# Minibinder variants against a Synechocystis AIG2-like protein

The target is a gamma-glutamylcyclotransferase AIG2-like domain-containing protein from Synechocystis, possibly just one domain of it.

Target sequence: MTVKVFVYGTLMPGECNHQAYCPSQIEPPARGYVLGQIYHLQHFGYPAMAIGQDRVWGYCLTFPPNFFLDQLDSLEDYQAERDPEENVYERCWATVFDPQGGEMAGAWLYRMDPRKIERYGGIYLPTGCWSGCQEFPH

Starting binder, a helical design of 69 residues: HRLADAVHRFLRELGKEPAFTRSQLYRAVDATLDYRDDPGASLDDFIEAMSGILSPAQFARFMEVVRAN

Predicted structure:
Amino acid sequence: MTVKVFVYGTLMPGECNHQAYCPSQIEPPARGYVLGQIYHLQHFGYPAMAIGQDRVWGYCLTFPPNFFLDQLDSLEDYQAERDPEENVYERCWATVFDPQGGEMAGAWLYRMDPRKIERYGGIYLPTGCWSGCQEFPH
Amino acid sequence: HRLADAVHRFLRELGKEPAFTRSQLYRAVDATLDYRDDPGASLDDFIEAMSGILSPAQFARFMEVVRAN
């Protein structure tokens, strides 16, 4: 089975981590959204998504069945076996929707606990869209 | 908190460099927030915590930020 990952931040096409961590794709990135709430983390300079009901826009990436999910976990410093308090992001499974609202796929994504988002200076993004080129208030 | 603000800016810039890992970033941000949010926190303890997180080259740059603030 292929491995699908939904990306909404630095792993998106055109963002700084895409080329280094997403080279093995077997389909073009597919634009879509997941349900959640997205923030810019002032103290980190990149985004996090919490649970919620907004449309969080991004891309569904498709990889071969033996893809290095462990490498994305390593990038995010996520470990399934350790105390969840020690993980800044948690890897989760979610439904990805196409731009018209139809179900497109299930995919892995990385979410953050709202309390951690607050601690790390989260600025709510009501558009549901993050870009590395945005200026954020101080 | 002048120093904490300066360190956060430094860490964001350092995060653009490949040698600086997300694990280092998370730990450094947590240490900086702990220092900012505890009125009794020791600068020496903060510096020691950062020395355990950052590489020697990164730490030397951090100390320039400390000296400037």

The site on the target includes an aromatic patch (His43, Phe44 and Tyr46), an acidic region (Glu76, Asp77 and Glu86) and a helix bearing Arg119 and Tyr120. The binder meets it mainly through helix 2, with some contact from helix 1.

All structures and effects on binding here are computed from a model's assessment of the interface, and none is measured. Each step makes substitutions in the parent, the best binder so far, and is compared with it.

## 1. Glutamate in place of Asp30

Glutamate in place of Asp30 is expected to hurt binding, so the parent stays. On helix 2, Asp30 forms a salt bridge with target Arg119 and lies against Tyr120, to which it hydrogen-bonds. The variant cannot be placed reliably on the target. Since the charge is unchanged, the extra methylene probably carries the carboxylate past its partners.

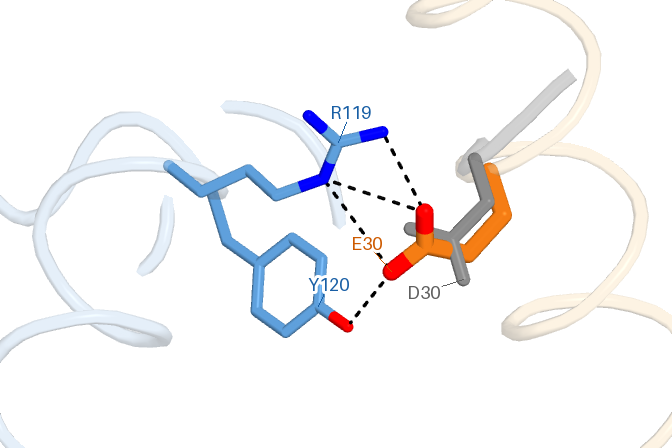
Glutamate (orange) in place of binder Asp30 (gray), with target Arg119 and Tyr120 (blue). These views use one predicted model apiece and draw its polar contacts as dashes; only those that persist from model to model count as bonds in the text.

## 2. Tyrosine in place of Asp30

With tyrosine in place of Asp30, computed binding goes down sharply, and the variant is dropped. The model finds no dependable binding arrangement. Tyrosine can hydrogen-bond, but it is bulky and has no charge to offer target Arg119, which may be why it fares worse than glutamate.

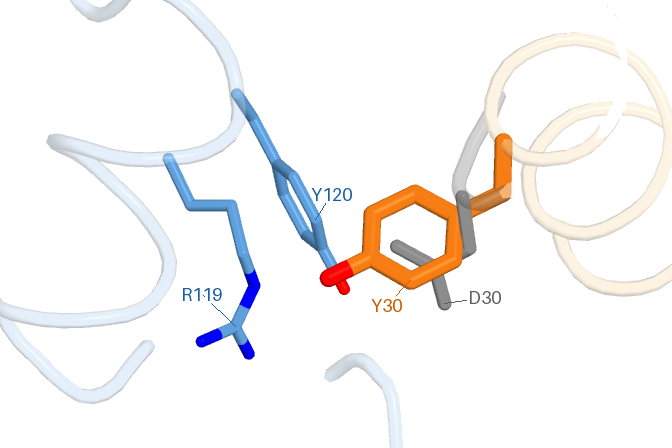
Tyrosine in place of binder Asp30, beside target Arg119 and Tyr120.

## 3. Phenylalanine in place of Ser23 and Leu25

Phenylalanine in place of both Ser23 and Leu25 leaves predicted binding about the same, and neither is kept. On helix 2, Phe23 rests against target Asp77, which serine only grazes, while Phe25 meets target Phe44 and Tyr46 as leucine does. Binder His8 and Arg12 also gain contacts, yet the added contact brings no clear benefit.

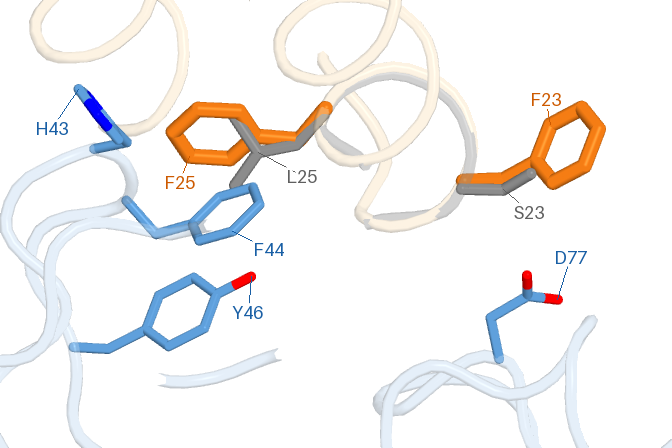
Phenylalanines in place of binder Ser23 and Leu25, with target His43, Phe44, Tyr46 and Asp77.

## 4. Tryptophan in place of Asp30

Tryptophan in place of Asp30 is strongly disfavored by the calculation, so aspartate remains. The complex is too uncertain to read contacts from. As with tyrosine, a large neutral ring seems a poor replacement for a short acid that engages both Arg119 and Tyr120 of the target.

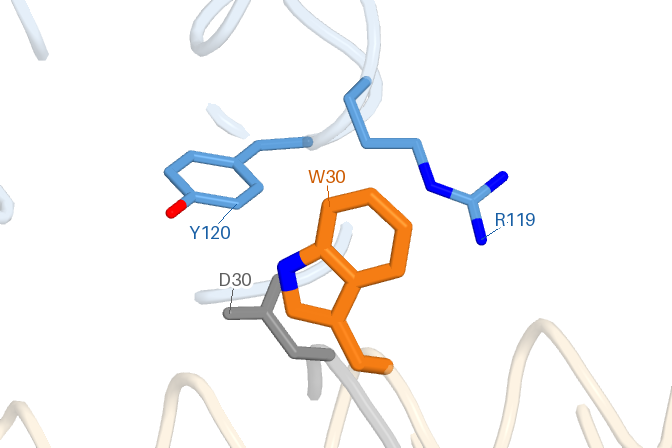
Tryptophan in place of binder Asp30, near target Arg119 and Tyr120.

## 5. Valine in place of Arg12, arginine in place of Ser51

With valine in place of Arg12 and arginine in place of Ser51, the binder is predicted to bind more tightly and becomes the parent. On helix 1, Arg12 hydrogen-bonds to the backbone of target Gln42 and touches Phe44. Valine gives up that bond and sits against target Phe44 and Gly45. Position 51, on helix 3, makes no lasting target contact before or after. A compact nonpolar group may suit the aromatic patch better than a flexible charged one, but this step does not separate the two substitutions.

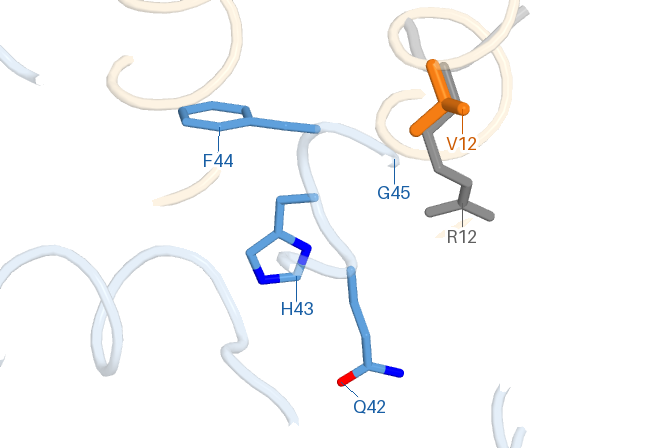
Valine in place of binder Arg12, with target Gln42, His43, Phe44 and Gly45.

## 6. Tyrosine in place of His8, leucine in place of Tyr26

Computed binding goes down with tyrosine in place of His8 and leucine in place of Tyr26, and the parent stands. Either ring at position 8, on helix 1, touches target His43. On helix 2, Tyr26 spans target Phe44, Asp77, Val88 and Tyr89 and hydrogen-bonds to the backbone of Glu76, whereas leucine reaches only Phe44 and Val88. The lost reach and polar contact are a plausible cause, though Tyr8 may contribute.

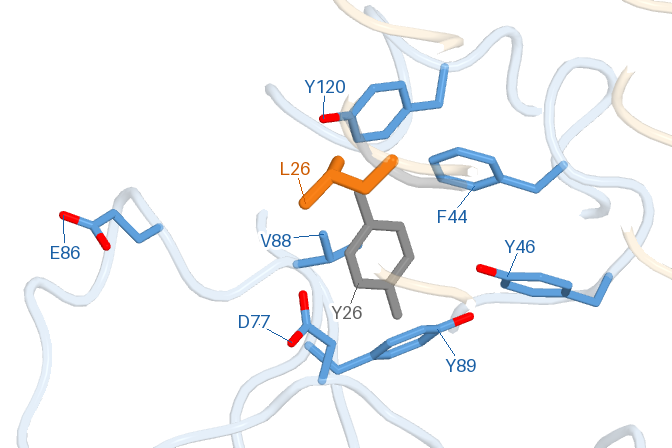
Leucine in place of binder Tyr26, among target residues including Phe44, Asp77, Val88 and Tyr89.

## 7. Aspartate in place of Arg22, isoleucine in place of Leu25

Aspartate in place of Arg22, together with isoleucine in place of Leu25, is expected to hurt greatly, and both are discarded. On helix 2, Arg22 forms a salt bridge with target Glu76, hydrogen-bonds to Tyr46 and lies along Tyr46 and Leu75. Binder Leu25 touches target Phe44 and Tyr46. The variant has no reliable placement. An acid facing Glu76 would likely be repelled, and β-branched isoleucine may also suit the helix less well.

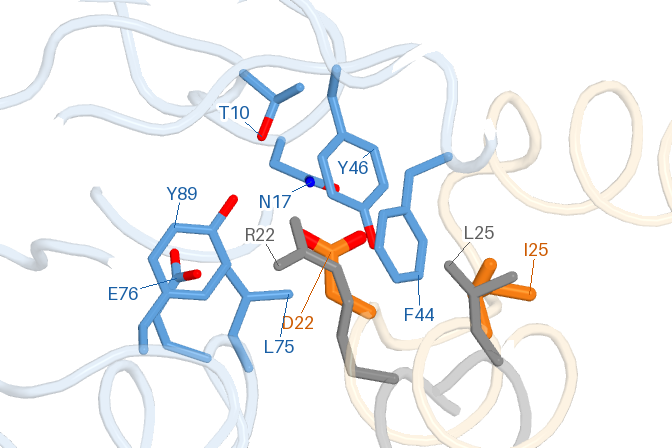
Aspartate in place of binder Arg22 and isoleucine in place of Leu25, near target Phe44, Tyr46, Leu75 and Glu76.

## 8. Glutamine in place of Leu25

Glutamine in place of Leu25 is favored by the calculation and carries forward. It keeps leucine's contacts with target Phe44 and Tyr46 and adds a hydrogen bond to Tyr46, while binder Tyr26 settles against target Glu76. This single substitution suggests that the aromatic patch rewards a side chain that can both lie against the rings and offer a polar tip.

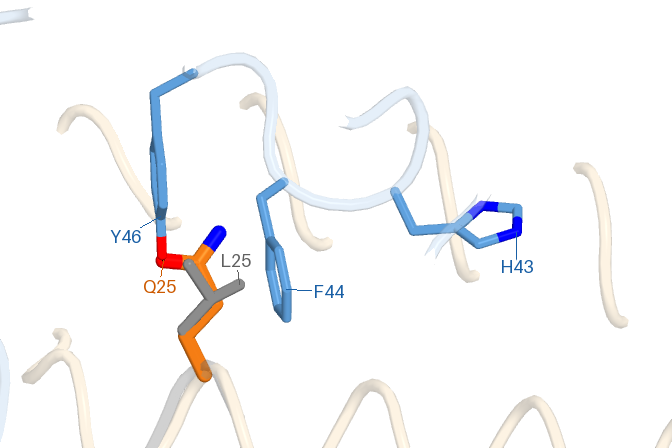
Glutamine in place of binder Leu25, with target His43, Phe44 and Tyr46.

## 9. Phenylalanine in place of Arg22 and Asp34

With phenylalanine in place of both Arg22 and Asp34, the binder is predicted to bind far more weakly, so the parent is retained. These helix 2 residues form salt bridges in the parent, Arg22 with target Glu76 and Asp34 with target Arg119. Phenylalanine can make neither, and the model cannot settle on a complex. How much each loss matters is unresolved.

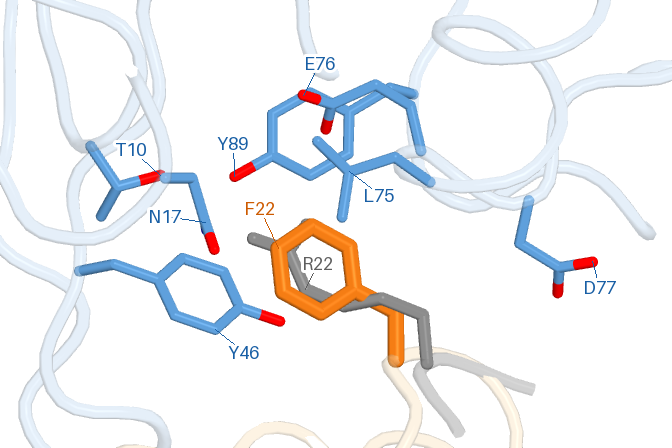
Phenylalanine in place of binder Arg22, with target residues including Tyr46, Leu75 and Glu76.

## 10. Phenylalanine in place of Gln25

Phenylalanine in place of Gln25 sends computed binding down steeply and is not kept. The ring touches target Phe44 but loses glutamine's packing and hydrogen bond with Tyr46. Other contacts shift too: binder Val12 leaves target Phe44, and binder Tyr26 loses its bond to the target Glu76 backbone. New hydrogen bonds from binder His8, Arg22 and Ser23 apparently do not compensate. Phe25 looks neutral in step 3, but there it accompanies Phe23 and is compared with leucine in an earlier parent.

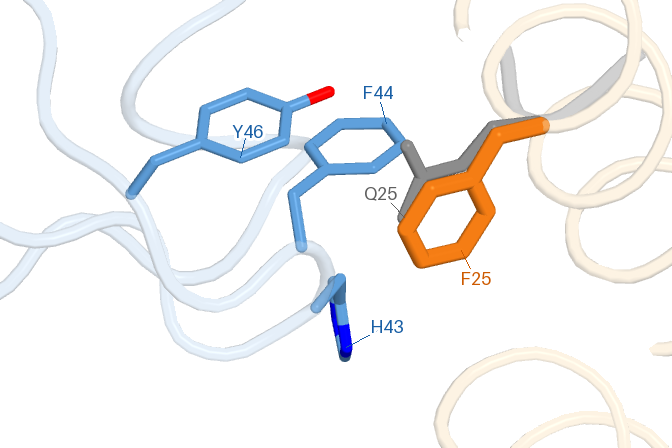
Phenylalanine in place of binder Gln25, beside target His43, Phe44 and Tyr46.

## 11. Isoleucine in place of Arg22

The calculation strongly disfavors isoleucine in place of Arg22, leaving the parent unchanged. No trustworthy arrangement of the complex emerges. A short nonpolar side chain cannot reproduce the salt bridge to target Glu76 or the hydrogen bond to Tyr46. Because this substitution comes alone, it suggests that losing Arg22 could account for much of steps 7 and 9.

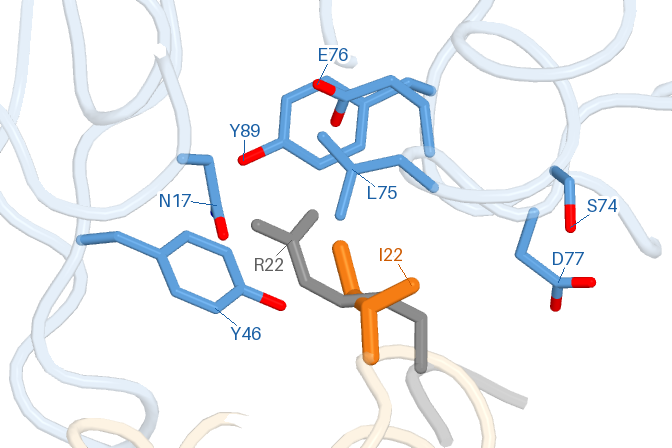
Isoleucine in place of binder Arg22, near target Tyr46, Leu75, Glu76 and their neighbors.

## 12. Arginine in place of Val12 and Tyr26

Arginine in place of both Val12 and Tyr26 is expected to hurt, and the pair is set aside. Arg12 regains its bond to the target Gln42 backbone and adds contacts with His43 and His138. Arg26 keeps target Val88 and forms a salt bridge with Asp77, but loses tyrosine's contacts with Phe44 and Glu76 and approaches the positive Arg82. Binder Arg22 and Gln25 both lose their hydrogen bonds to target Tyr46. Either substitution could be responsible.

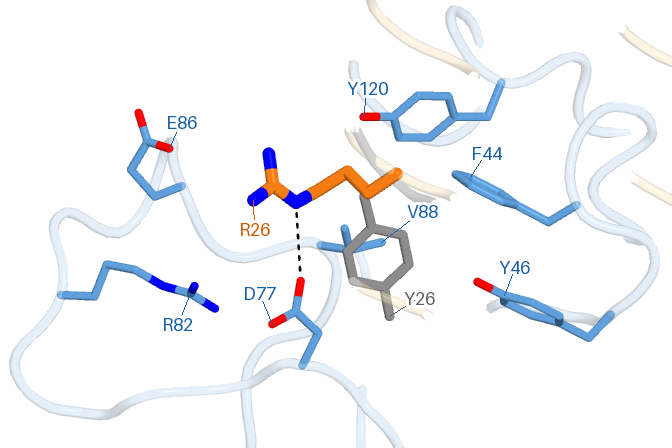
Arginine in place of binder Tyr26, with target residues including Phe44, Asp77, Arg82 and Val88.

## 13. Leucine in place of His8, arginine in place of Tyr26

Computed binding goes up with leucine in place of His8 and arginine in place of Tyr26, making this the new parent. Leu8 touches target His43, as histidine does. Arg26 now lies against target Phe44 and Val88, forms salt bridges with Asp77 and Glu86, and hydrogen-bonds to the Glu86 backbone, which may offset the nearby Arg82.

The hydrogen bonds to target Tyr46 are lost here too, so they appear dispensable. Binder Arg22 bonds to target Thr10, and binder Gln25 to the target Phe44 backbone. Since step 12 shares Arg26, the outcome depends on positions 8 and 12, and Arg26 cannot take the credit alone.

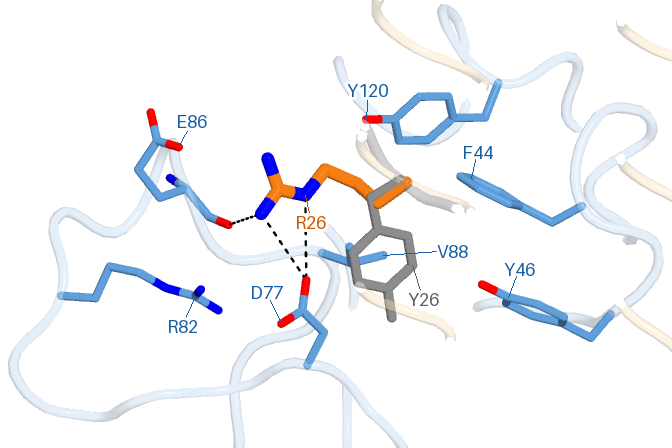
Arginine in place of binder Tyr26, near target Phe44, Asp77, Arg82, Glu86 and Val88.

## 14. Arginine in place of Leu33

With arginine in place of Leu33, the design is predicted to bind much more weakly, so leucine stays. On helix 2, Leu33 nestles among target His43, Arg119 and Tyr120. Arginine hydrogen-bonds to the Arg119 backbone but loses both rings and brings its positive charge close to that of Arg119. Lost packing and repulsion probably outweigh the new bond, and binder Asp30 also loses a backbone hydrogen bond to target Arg119.

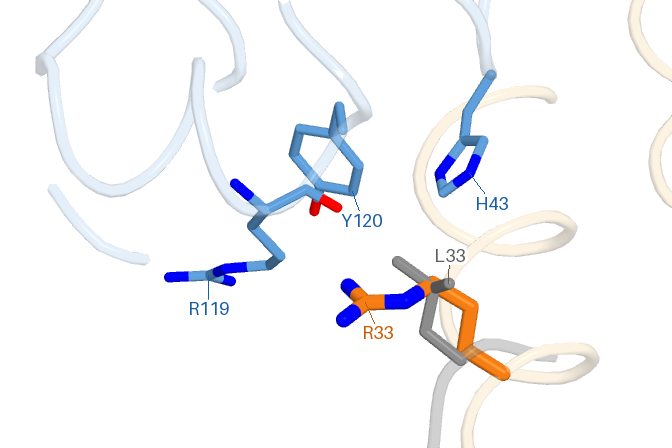
Arginine in place of binder Leu33, with target His43, Arg119 and Tyr120.

## 15. Tryptophan in place of Gln25

Tryptophan in place of Gln25 is disfavored by the calculation and is not adopted. Glutamine touches target Phe44 and bonds to its backbone. Tryptophan touches target Phe44 and Tyr46 and bonds to the His43 backbone instead. These contacts do not explain the decline, although the ring's bulk may be a cost.

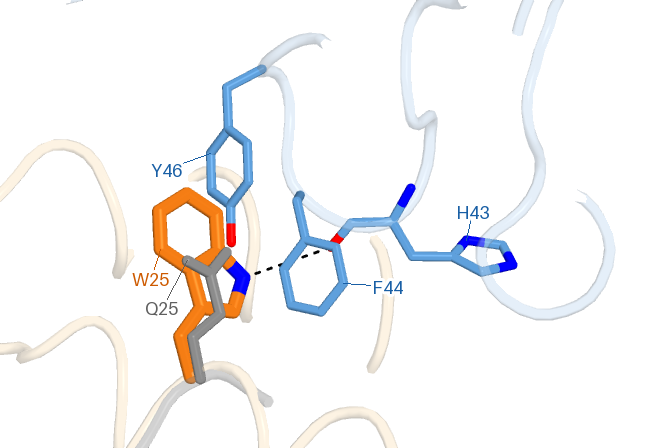
Tryptophan in place of binder Gln25, beside target His43, Phe44 and Tyr46.

## 16. Lysine in place of Gly52, glutamate in place of Gln58

Lysine in place of Gly52 and glutamate in place of Gln58 leave computed binding essentially unchanged, and the parent is kept. The positions lie on helices 3 and 4 and have no persistent target contact in either design, which fits the lack of effect.

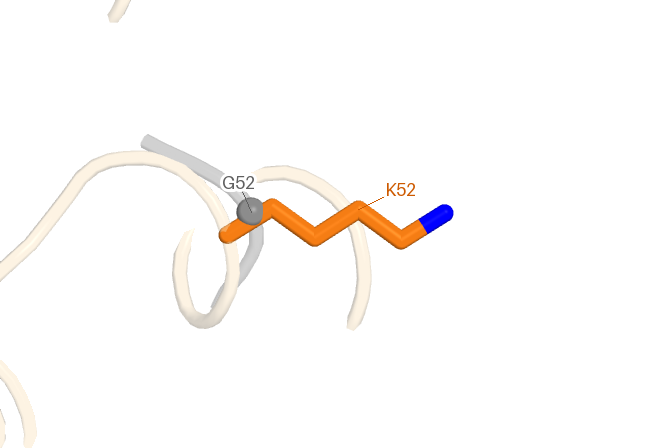
Lysine in place of binder Gly52, with no target residue close enough to draw.

## What this target wants from a binder

The best design overall comes from step 13 and differs from the start by Leu8, Val12, Gln25, Arg26 and Arg51. It is predicted to bind far more tightly than the start, with a confidently modelled interface.

Final sequence: HRLADAVLRFLVELGKEPAFTRSQQRRAVDATLDYRDDPGASLDDFIEAMRGILSPAQFARFMEVVRAN

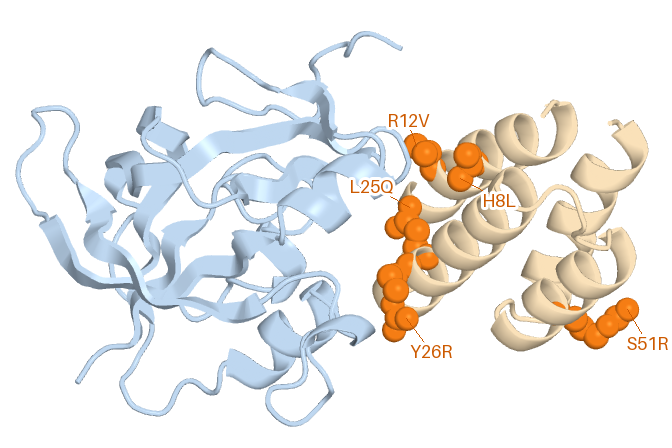
The final complex, with the target pale blue, the binder pale orange and side chains that differ from the start as orange spheres.

The predictions favor an interface carried by helix 2, with charges matched to the target. Binder position 22 calls for arginine facing target Glu76, and position 30 for a short acid, aspartate, at target Arg119 and Tyr120. Nonpolar Leu33 fits among target His43, Arg119 and Tyr120. Binder Asp34 also pairs with target Arg119 but is never changed alone, and binder Val29 contacts the target's rings but is never varied.

At binder position 25, the calculation prefers glutamine, slim and able to hydrogen-bond, to leucine or a large ring. Nonpolar Leu8 and Val12 against the aromatic patch, and a long Arg26 reaching target Asp77 and Glu86, are favored in combination, though none is tested by itself.

The predictions argue against replacing binder Arg22, lengthening or enlarging Asp30, putting a positive charge at position 33, or trading Gln25 for an aromatic residue. Extra contacts alone do not reliably raise computed binding.